Designing a nanobody against an Asteroideae phytocyanin domain

How can a binder cover a surface where acidic side chains, which favor water, lie among aromatic and aliphatic ones, which favor burial? That is the problem posed by this site on a phytocyanin domain, a cupredoxin from Asteroideae. All structures and binding changes here are computed predictions, not observations.

Target sequence: MTPFNFNMLMFMAMLVAPMALATQHVVGDNDGWSNPRYPEFYAEWASLHTFNVGDTLFFNFTKEAHDVAEVPQEAYDQCHTEGAKVIIKSAGAVKLTSCGAHHYISTRKGDCETHQKVALYVQPSSV

Starting nanobody: QVQLQESGGGLVQAGGSLKLSCTASGLTFSTYVMGWFRQIARKKREFVASISASGYMTNYLDSVKGRFIISRDDAKNTLYLQMNSLKPEDTAVYYCAARDLGDVYRGRPPKIYWGQGTQVTVSS

Co-folded model of the target and the binder:
């Protein structure tokens, strides 16, 4: 549960408070990390968040049903899963350690092709 | 050239309702995330609600959930906020905001455009 609503305040400002408070973003909110209800679901989820270096992404999924891999843009676009760097295989947090574009997919058969993937822009820390 | 104009504010008694509108020009409305923020005197502007470009996904400040409803009409380039069961602590200047999403693939960060605000005053 992420009761800390720091993310909701970030919509207004491109300036982020000092990194005393990091935000955990629950990917897909209550739907978690699964085959989405519609193709744009994760892109729209990401659109309502501001991501900063130091924040975390929490991917909530049933073990063995899905995974999370971070991939380059080309692999993200084409759902290229061979050789993808799987970073978690069970529900867990991923820390955002660098600014810029990040692309995450599930490498399980059919998941990426059904749009279980998310791209997001991580802003530099204000510190 | 982006312009956002709020309307619909006013004075209302506690328990009452208001509907805010925000008309937008100078942008392709259907591609923007839209939101409402409010500012109580001498405090920082706080998030109230947002709605995705498709309109399928919304977020709300916890204290307004169940009382406020954000919606959009893309044919009219208009964002709405239905405010029900108003409380004196809802008194604020309400601002419309439009956020482009930037370009994740080219690393362009998002931008936020603001309206001029409309006053909502809730009397006890």
């Amino acid at each position: 549960m992420t009761p800390f609503n720091f993310n909701m305040l970030m919509f207004m400002a491109m300036l982020v408070a000092p990194m005393a408070l990091a935000t955990q973003h629950v990917v897909g909110d209550n739907d978690g990390w699964s085959n989405p209800r519609y193709p744009e679901f994760y892109a729209e989820w990401a659109s309502l968040h501001t991501f900063n270096v130091g924040d975390t992404l929490f991917f909530n999924f049933t073990k063995e049903a899905h995974d999370v891999a971070e991939v380059p843009q080309e692999a993200y676009d084409q759902c290229h899963t061979e050789g993808a760097k799987v970073i978690i295989k069970s529900a867990g947090a991923v820390k955002l350690t660098s600014c810029g574009a990040h692309h995450y997919i599930s490498t399980r058969k059919g998941d990426c092709e059904t749009h279980q993937k998310v791209a997001l822009y991580v802003q530099p820390s204000s510190v | 050239q982006v312009q956002l104009q709020e309307s619909g504010g006013g004075l209302v008694q506690a328990g009452g309702s208001l509907k805010l509108s925000c008309t937008a020009s100078g942008l392709t409305f259907s591609t923007y995330v839209m939101g409402w923020f409010r500012q109580i005197a001498r405090k920082k502007r706080e998030f109230v609600a947002s709605i995705s470009a498709s309109g399928y996904m919304t977020n709300y400040l916890d204290s307004v959930k169940g009382r406020f409803i954000i919606s959009r009409d893309d044919a009219k380039n208009t964002l709405y906020l239905q405010m029900n069961s108003l409380k004196p602590e809802d008194t604020a200047v309400y601002y419309c905001a439009a956020r482009d999403l930037g370009d994740v693939y080219r690393g362009r960060p998002p931008k936020i455009y603001w309206g001029q605000g409309t006053q909502v005053t809730v009397s006890s």

Numbering is sequential along each chain and follows no antibody scheme. Each candidate makes substitutions in the baseline, the best binder so far, and is compared with it.

1. Q: Would swapping the baseline for the M57V variant improve our binder?

A: No, a predicted setback. In CDR2, M57 rests against target F41, E44, W45 and L48, whereas the valine variant cannot be placed reliably. A short, branched side chain probably cannot fill this patch as flexible methionine does.

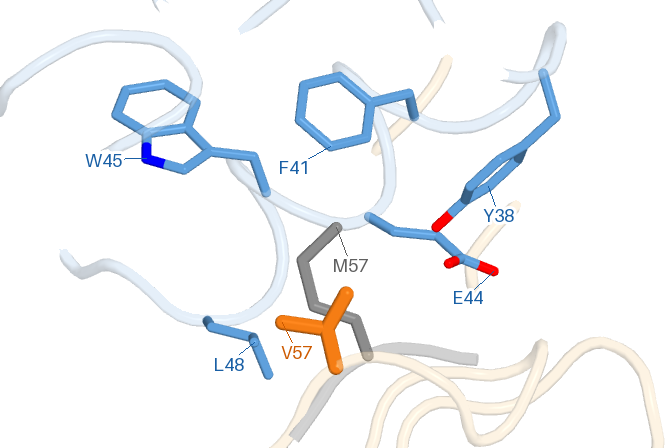
M57V beside target F41, E44, W45 and L48, with the old side chain gray, the new one orange and target residues blue. Each close-up shows one of several predicted models, with close polar atoms joined by dashes; a bond that most other predictions lack is treated as absent in the text.

2. Q: Before we order Y56R, does it hurt binding?

A: No, it is predicted to help. Arginine keeps this CDR2 position's contact with target Y38 and adds salt bridges to E40 and E44. These may contribute to the gain, although the binder shifts and its S52 and S54 each lose hydrogen bonding to E44. Y56R enters the baseline.

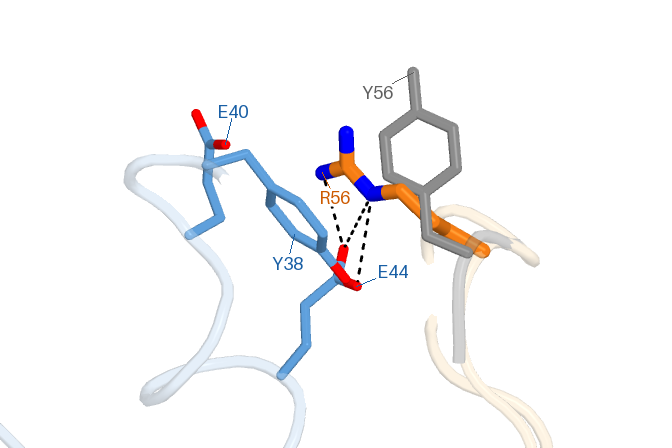
Y56R with target Y38, E40 and E44.

3. Q: Is the candidate with R56E and R99D predicted to be the better binder?

A: No, predicted comparable, so the baseline stays. E56 loses the salt bridges, and D99 in CDR3 loses hydrogen bonds to the backbone of target S47 and H49. The binder shifts, letting its S52, A53 and S54 hydrogen-bond to target E44, which may compensate.

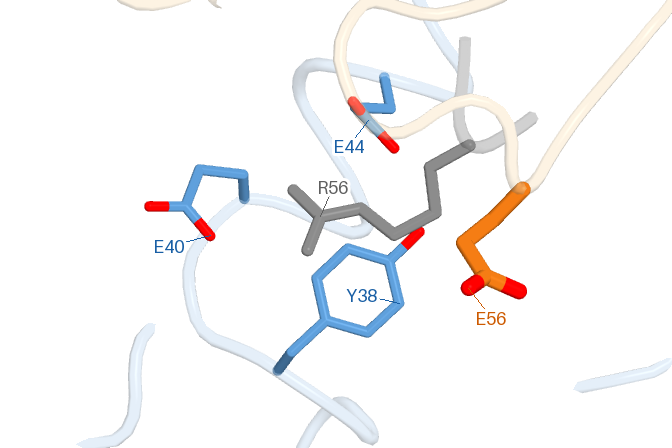
R56E with target Y38, E40 and E44.

4. Q: Should the candidate with S52R and S54H bind worse than the baseline?

A: Yes, far worse, by prediction. In CDR2, S52 grazes target E44, S47 and L48, while S54 hydrogen-bonds to E44. The variant has no dependable binding geometry. Crowding is plausible, but neither substitution is tested alone.

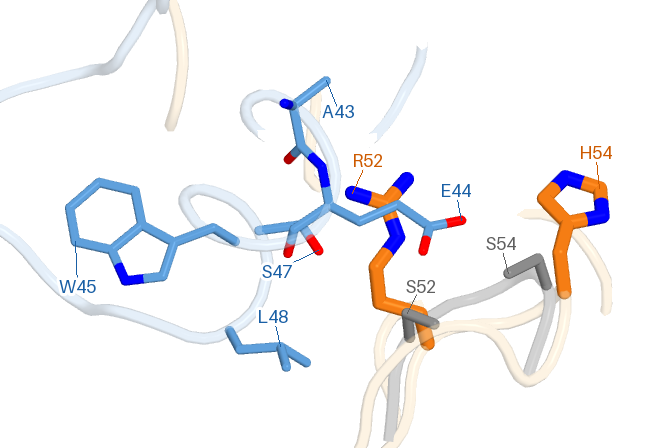
S52R and S54H laid onto the baseline pose, near target E44, S47 and L48.

5. Q: Should the pairing of S50Y and R99T be avoided?

A: Yes, predicted binding drops. In CDR2, Y50 leans on target L48, which serine only brushed, and binder N59 gains a hydrogen bond to that residue's backbone. T99, however, loses arginine's bonds to the target backbone. Either substitution could be responsible.

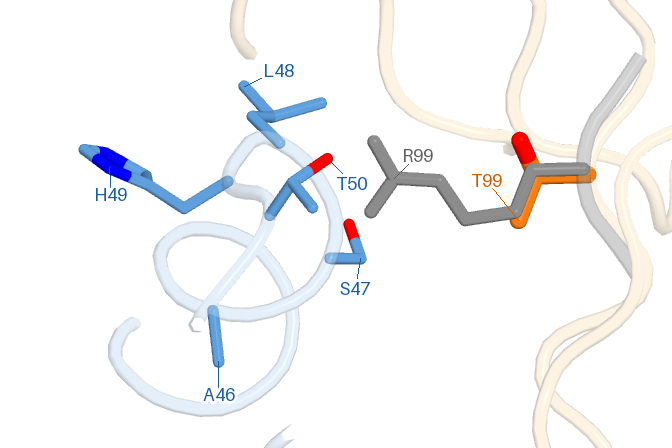
R99T with target S47, H49 and T50.

6. Q: Would adopting V104Y and G107Y improve our binder?

A: No, the modelled change is lateral, and neither is kept. In CDR3, V104 gives up packing against target Y121, and G107 its backbone hydrogen bond to the same residue. Y104 finds no lasting partner, but Y107 meets target Q73, perhaps offsetting the losses.

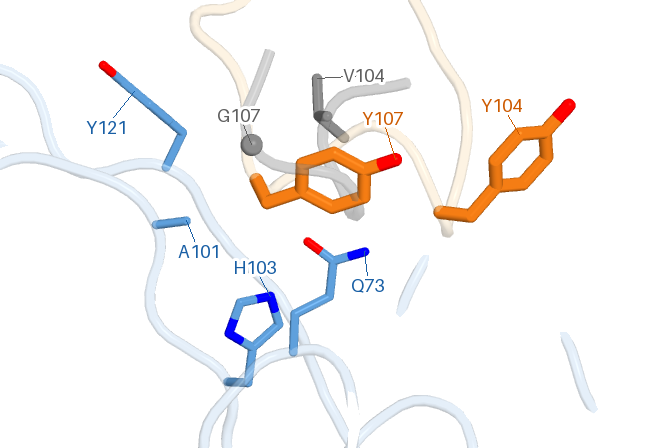
G107Y and V104Y near target Q73 and Y121, with the old binder laid onto the new pose.

7. Q: Before S52I goes on the order sheet, does it hurt binding?

A: Yes, predicted binding suffers greatly. Serine sits lightly against target E44, S47 and L48, and with isoleucine no trustworthy pose emerges. There may be too little room beside this helix for a larger side chain.

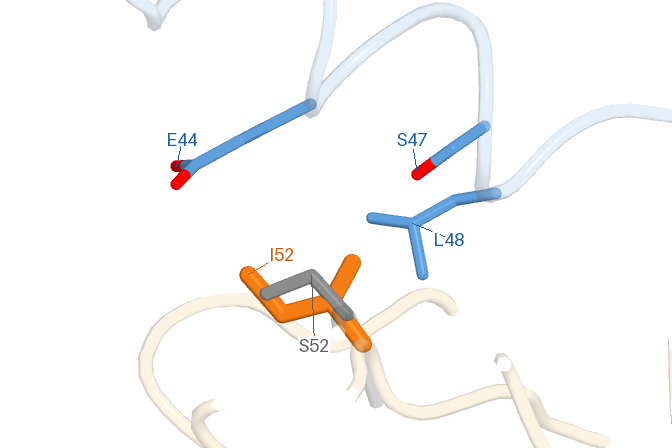
S52I with target E44, S47 and L48.

8. Q: Is the S52W variant predicted to be the better binder?

A: No, predicted far worse. With a bulky indole replacing serine beside the same target helix, the binder's placement is again uncertain. Every enlargement tried here fares badly, which suggests a size limit.

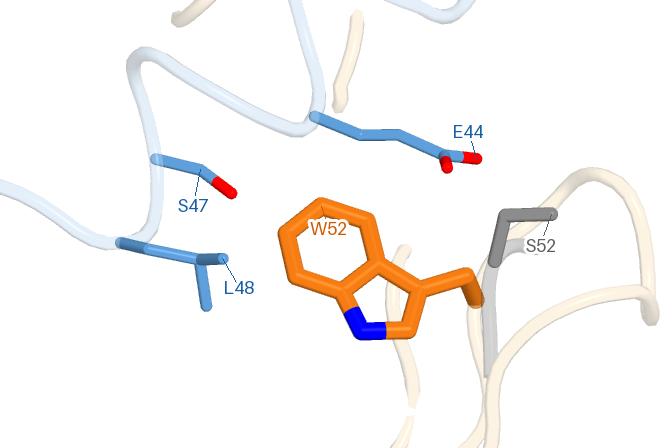
S52W with target E44, S47 and L48.

9. Q: Should R99Y with Y105E bind worse than the baseline?

A: No, it is expected to bind about the same, and the baseline stands. Y99 loses arginine's hydrogen bonds and only skims target T50. In CDR3, E105 keeps tyrosine's contact with target A119 and adds a backbone hydrogen bond to H103, but brings negative charge near D77. Gains and costs may cancel.

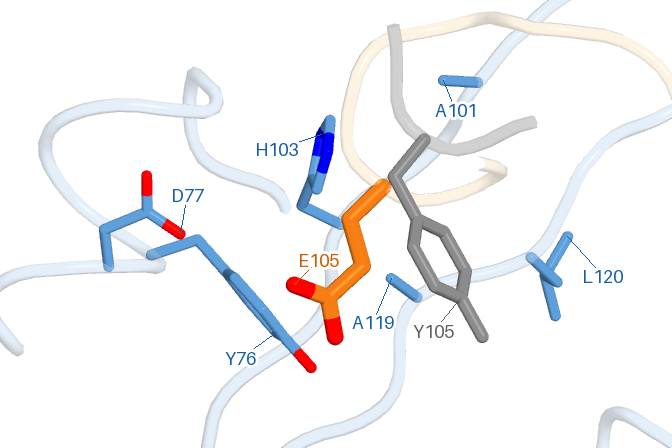
Y105E with target D77, H103 and A119.

10. Q: Should V33L together with R99Y be avoided?

A: Yes, computed binding drops sharply. V33 in CDR1 lies against target S47, whose backbone binder R99 bonds to, and the variant cannot be positioned with confidence. Since R99Y is tolerated in candidate 9, suspicion falls on the longer leucine, though it is not isolated.

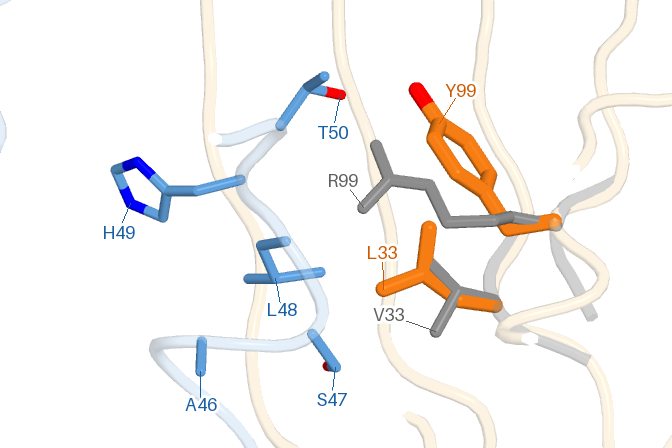
R99Y and V33L laid onto the baseline pose, near target S47, H49 and T50.

11. Q: Would switching to R56Y and G107K improve our binder?

A: No, a predicted setback. Y56 forfeits the salt bridges to target E40 and E44, K107 loses the backbone hydrogen bond to target Y121, and binder N59 comes off target L48. Undoing candidate 2 probably costs something, leaving lysine's share unclear.

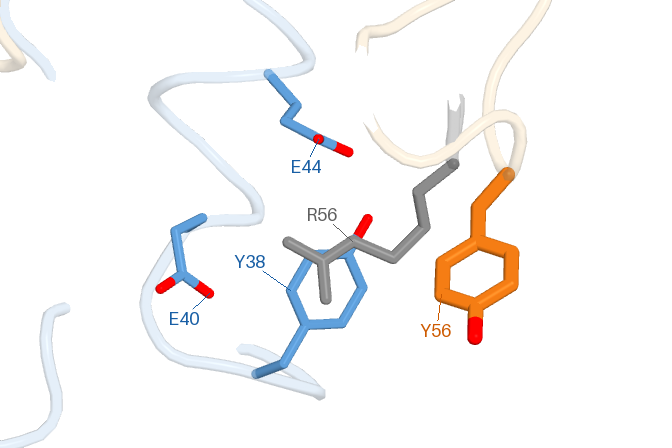
R56Y with target Y38, E40 and E44.

12. Q: Before we order L101W with Y105T, does the pair hurt binding?

A: No, it helps in the model. In CDR3, W101 extends leucine's contact with target S47 to A46. T105 stays against target A119 and adds backbone hydrogen bonds to Q73 and H103. Broader packing, a better seated backbone or both could explain the gain. Both substitutions join the baseline.

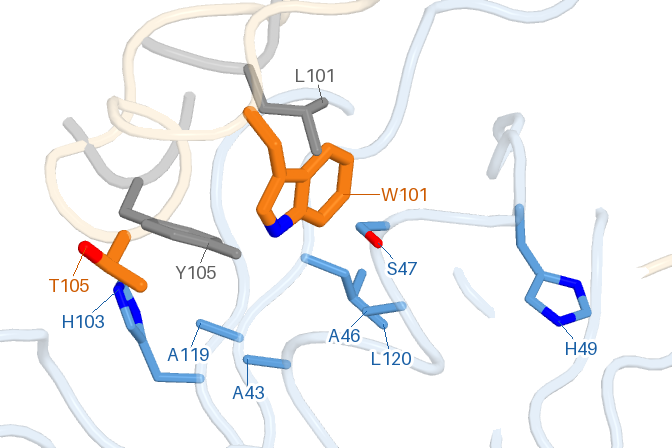
Y105T and L101W with target A46, S47, H103 and A119.

13. Q: Is the candidate with R56M and P109I predicted to be the better binder?

A: No, predicted worse. M56 still touches target Y38 but cannot form salt bridges, while I109 in CDR3 meets target Y121 as proline does. Binder S52 gains a hydrogen bond to target E44, and binder R99 loses its bond to T50. The missing charge is a plausible cause, as is losing proline's rigidity.

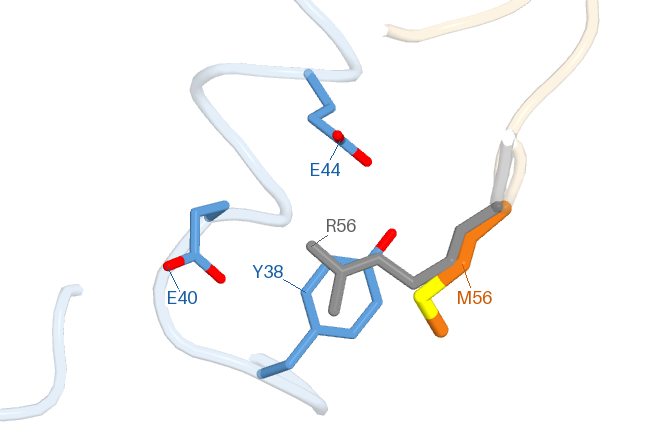
R56M with target Y38, E40 and E44.

14. Q: Should V33T with T105R bind worse than the baseline?

A: No, it is expected to bind better. Threonine, similar to valine in shape, keeps the packing against target S47 and adds a hydrogen bond. R105 retains the backbone bond to target H103, lies along Y76 and forms a salt bridge with D77. Elsewhere, binder W101 reaches target F51, and binder S52 and S54 gain bonds to E44 as R56 loses its bridge there. Both substitutions are carried forward, their separate contributions unknown.

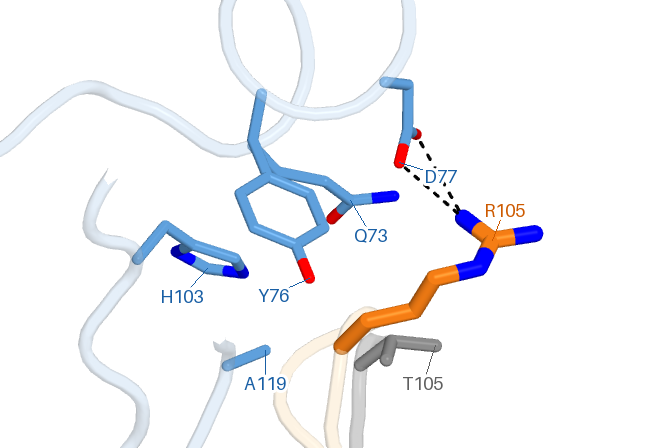
T105R with target Y76, D77 and H103.

15. Q: Should the combination of T33G and R105Y be avoided?

A: Yes, predicted binding falls steeply. Glycine has no side chain to hold target S47. Y105 keeps the backbone bond to target H103 but trades Y76 and the D77 salt bridge for A119. Binder W101 also leaves target F51. Together these losses apparently outweigh binder R56 regaining its bridge to E44.

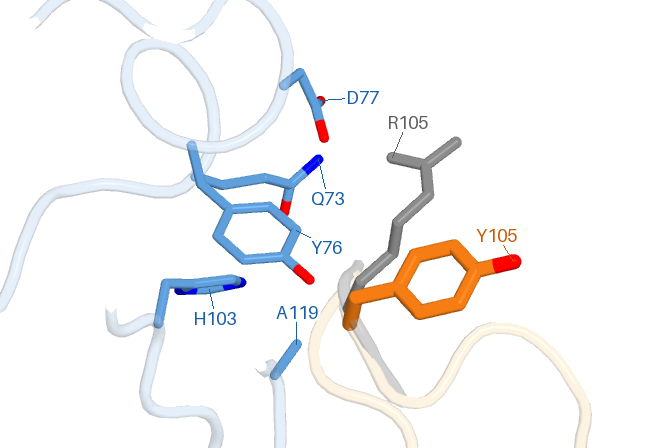
R105Y with target Y76, D77, H103 and A119.

16. Q: Would taking on W101Y and R106T improve our binder?

A: No, a large predicted setback. Y101 keeps target A46 and S47 but misses F51 and L120, and T106 in CDR3 drops arginine's contact with target Q73. Neighboring binder R105 loses its Y76 packing and H103 bond, suggesting that the disturbance spreads along the loop.

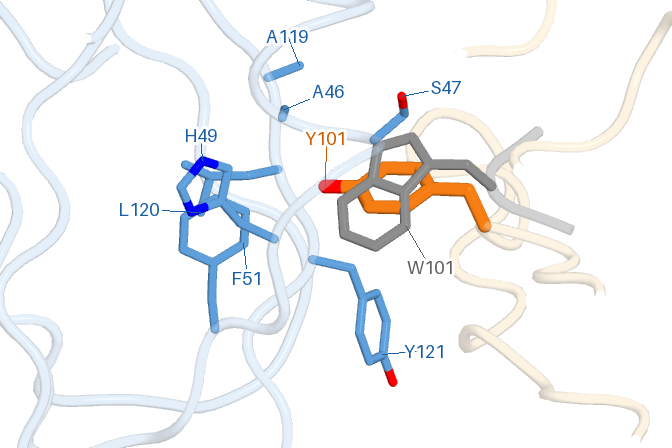
W101Y near target A46, S47, F51 and L120, with the old binder laid onto the new pose.

17. Q: Before V104Y goes on the order sheet, does it hurt binding?

A: Yes, modelled binding suffers. Tyrosine keeps valine's contacts with target L120 and Y121, and both touches A119 and hydrogen-bonds to its backbone. However, binder W101 loses target F51, and binder S52 and S54 lose bonds to E44. The larger ring may gain locally while unsettling the wider fit.

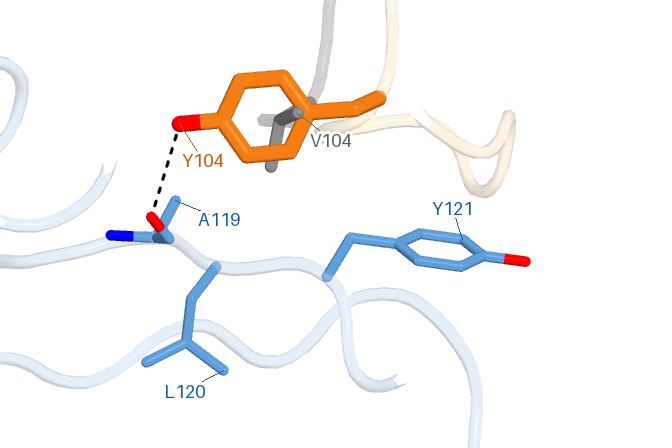
V104Y with target A119, L120 and Y121.

18. Q: Is the candidate with W101D and V104M predicted to be the better binder?

A: No, predicted worse. M104 preserves packing against target L120 and Y121, but D101 merely grazes S47 where tryptophan spans A46, S47, F51 and L120. Binder S50 and R99 also lose hydrogen bonds to target L48 and T50, respectively. A small, charged side chain probably suits this largely nonpolar patch poorly, though methionine may contribute.

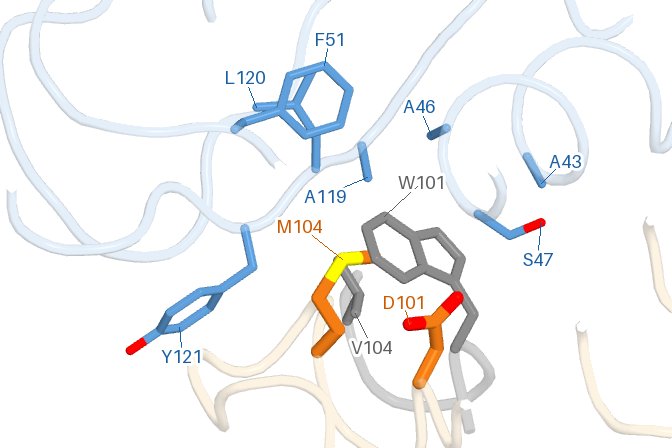
W101D and V104M with target A46, S47, F51, L120 and Y121.

The best design overall is candidate 14, carrying V33T, Y56R, L101W and Y105R relative to the start. It is predicted to bind far better than the starting nanobody, with a confidently modelled interface.

Final sequence: QVQLQESGGGLVQAGGSLKLSCTASGLTFSTYTMGWFRQIARKKREFVASISASGRMTNYLDSVKGRFIISRDDAKNTLYLQMNSLKPEDTAVYYCAARDWGDVRRGRPPKIYWGQGTQVTVSS

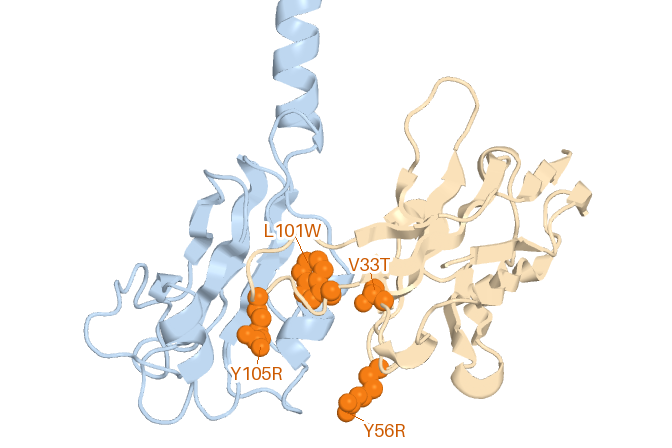
The final complex, with the target pale blue, the binder pale orange and side chains that differ from the start as orange spheres.

What does this target want from a binder? The predictions favor nonpolar packing flanked by positive charge. Binder M57 covers target F41, W45 and L48, a broad ring at binder 101 reaches F51 and L120, and compact V104 joins P109 against target Y121. Arginines at binder 56 and 105 pair with target E40 and D77, although candidates with glutamate at either position hold level alongside a substitution at 99, so charge is not the whole story. Small hydroxyl side chains suit the target helix, with binder T33 bonding to S47, and S52 and S54 to E44. Binder R99 bonds to target H49 and T50 but appears replaceable in some combinations.

The predictions argue most clearly against enlarging binder S52, and also against valine at 57 and, in the final design, tyrosine at 104. Paired substitutions suggest, less certainly, avoiding leucine or glycine at 33, uncharged residues at 56 and smaller replacements for W101.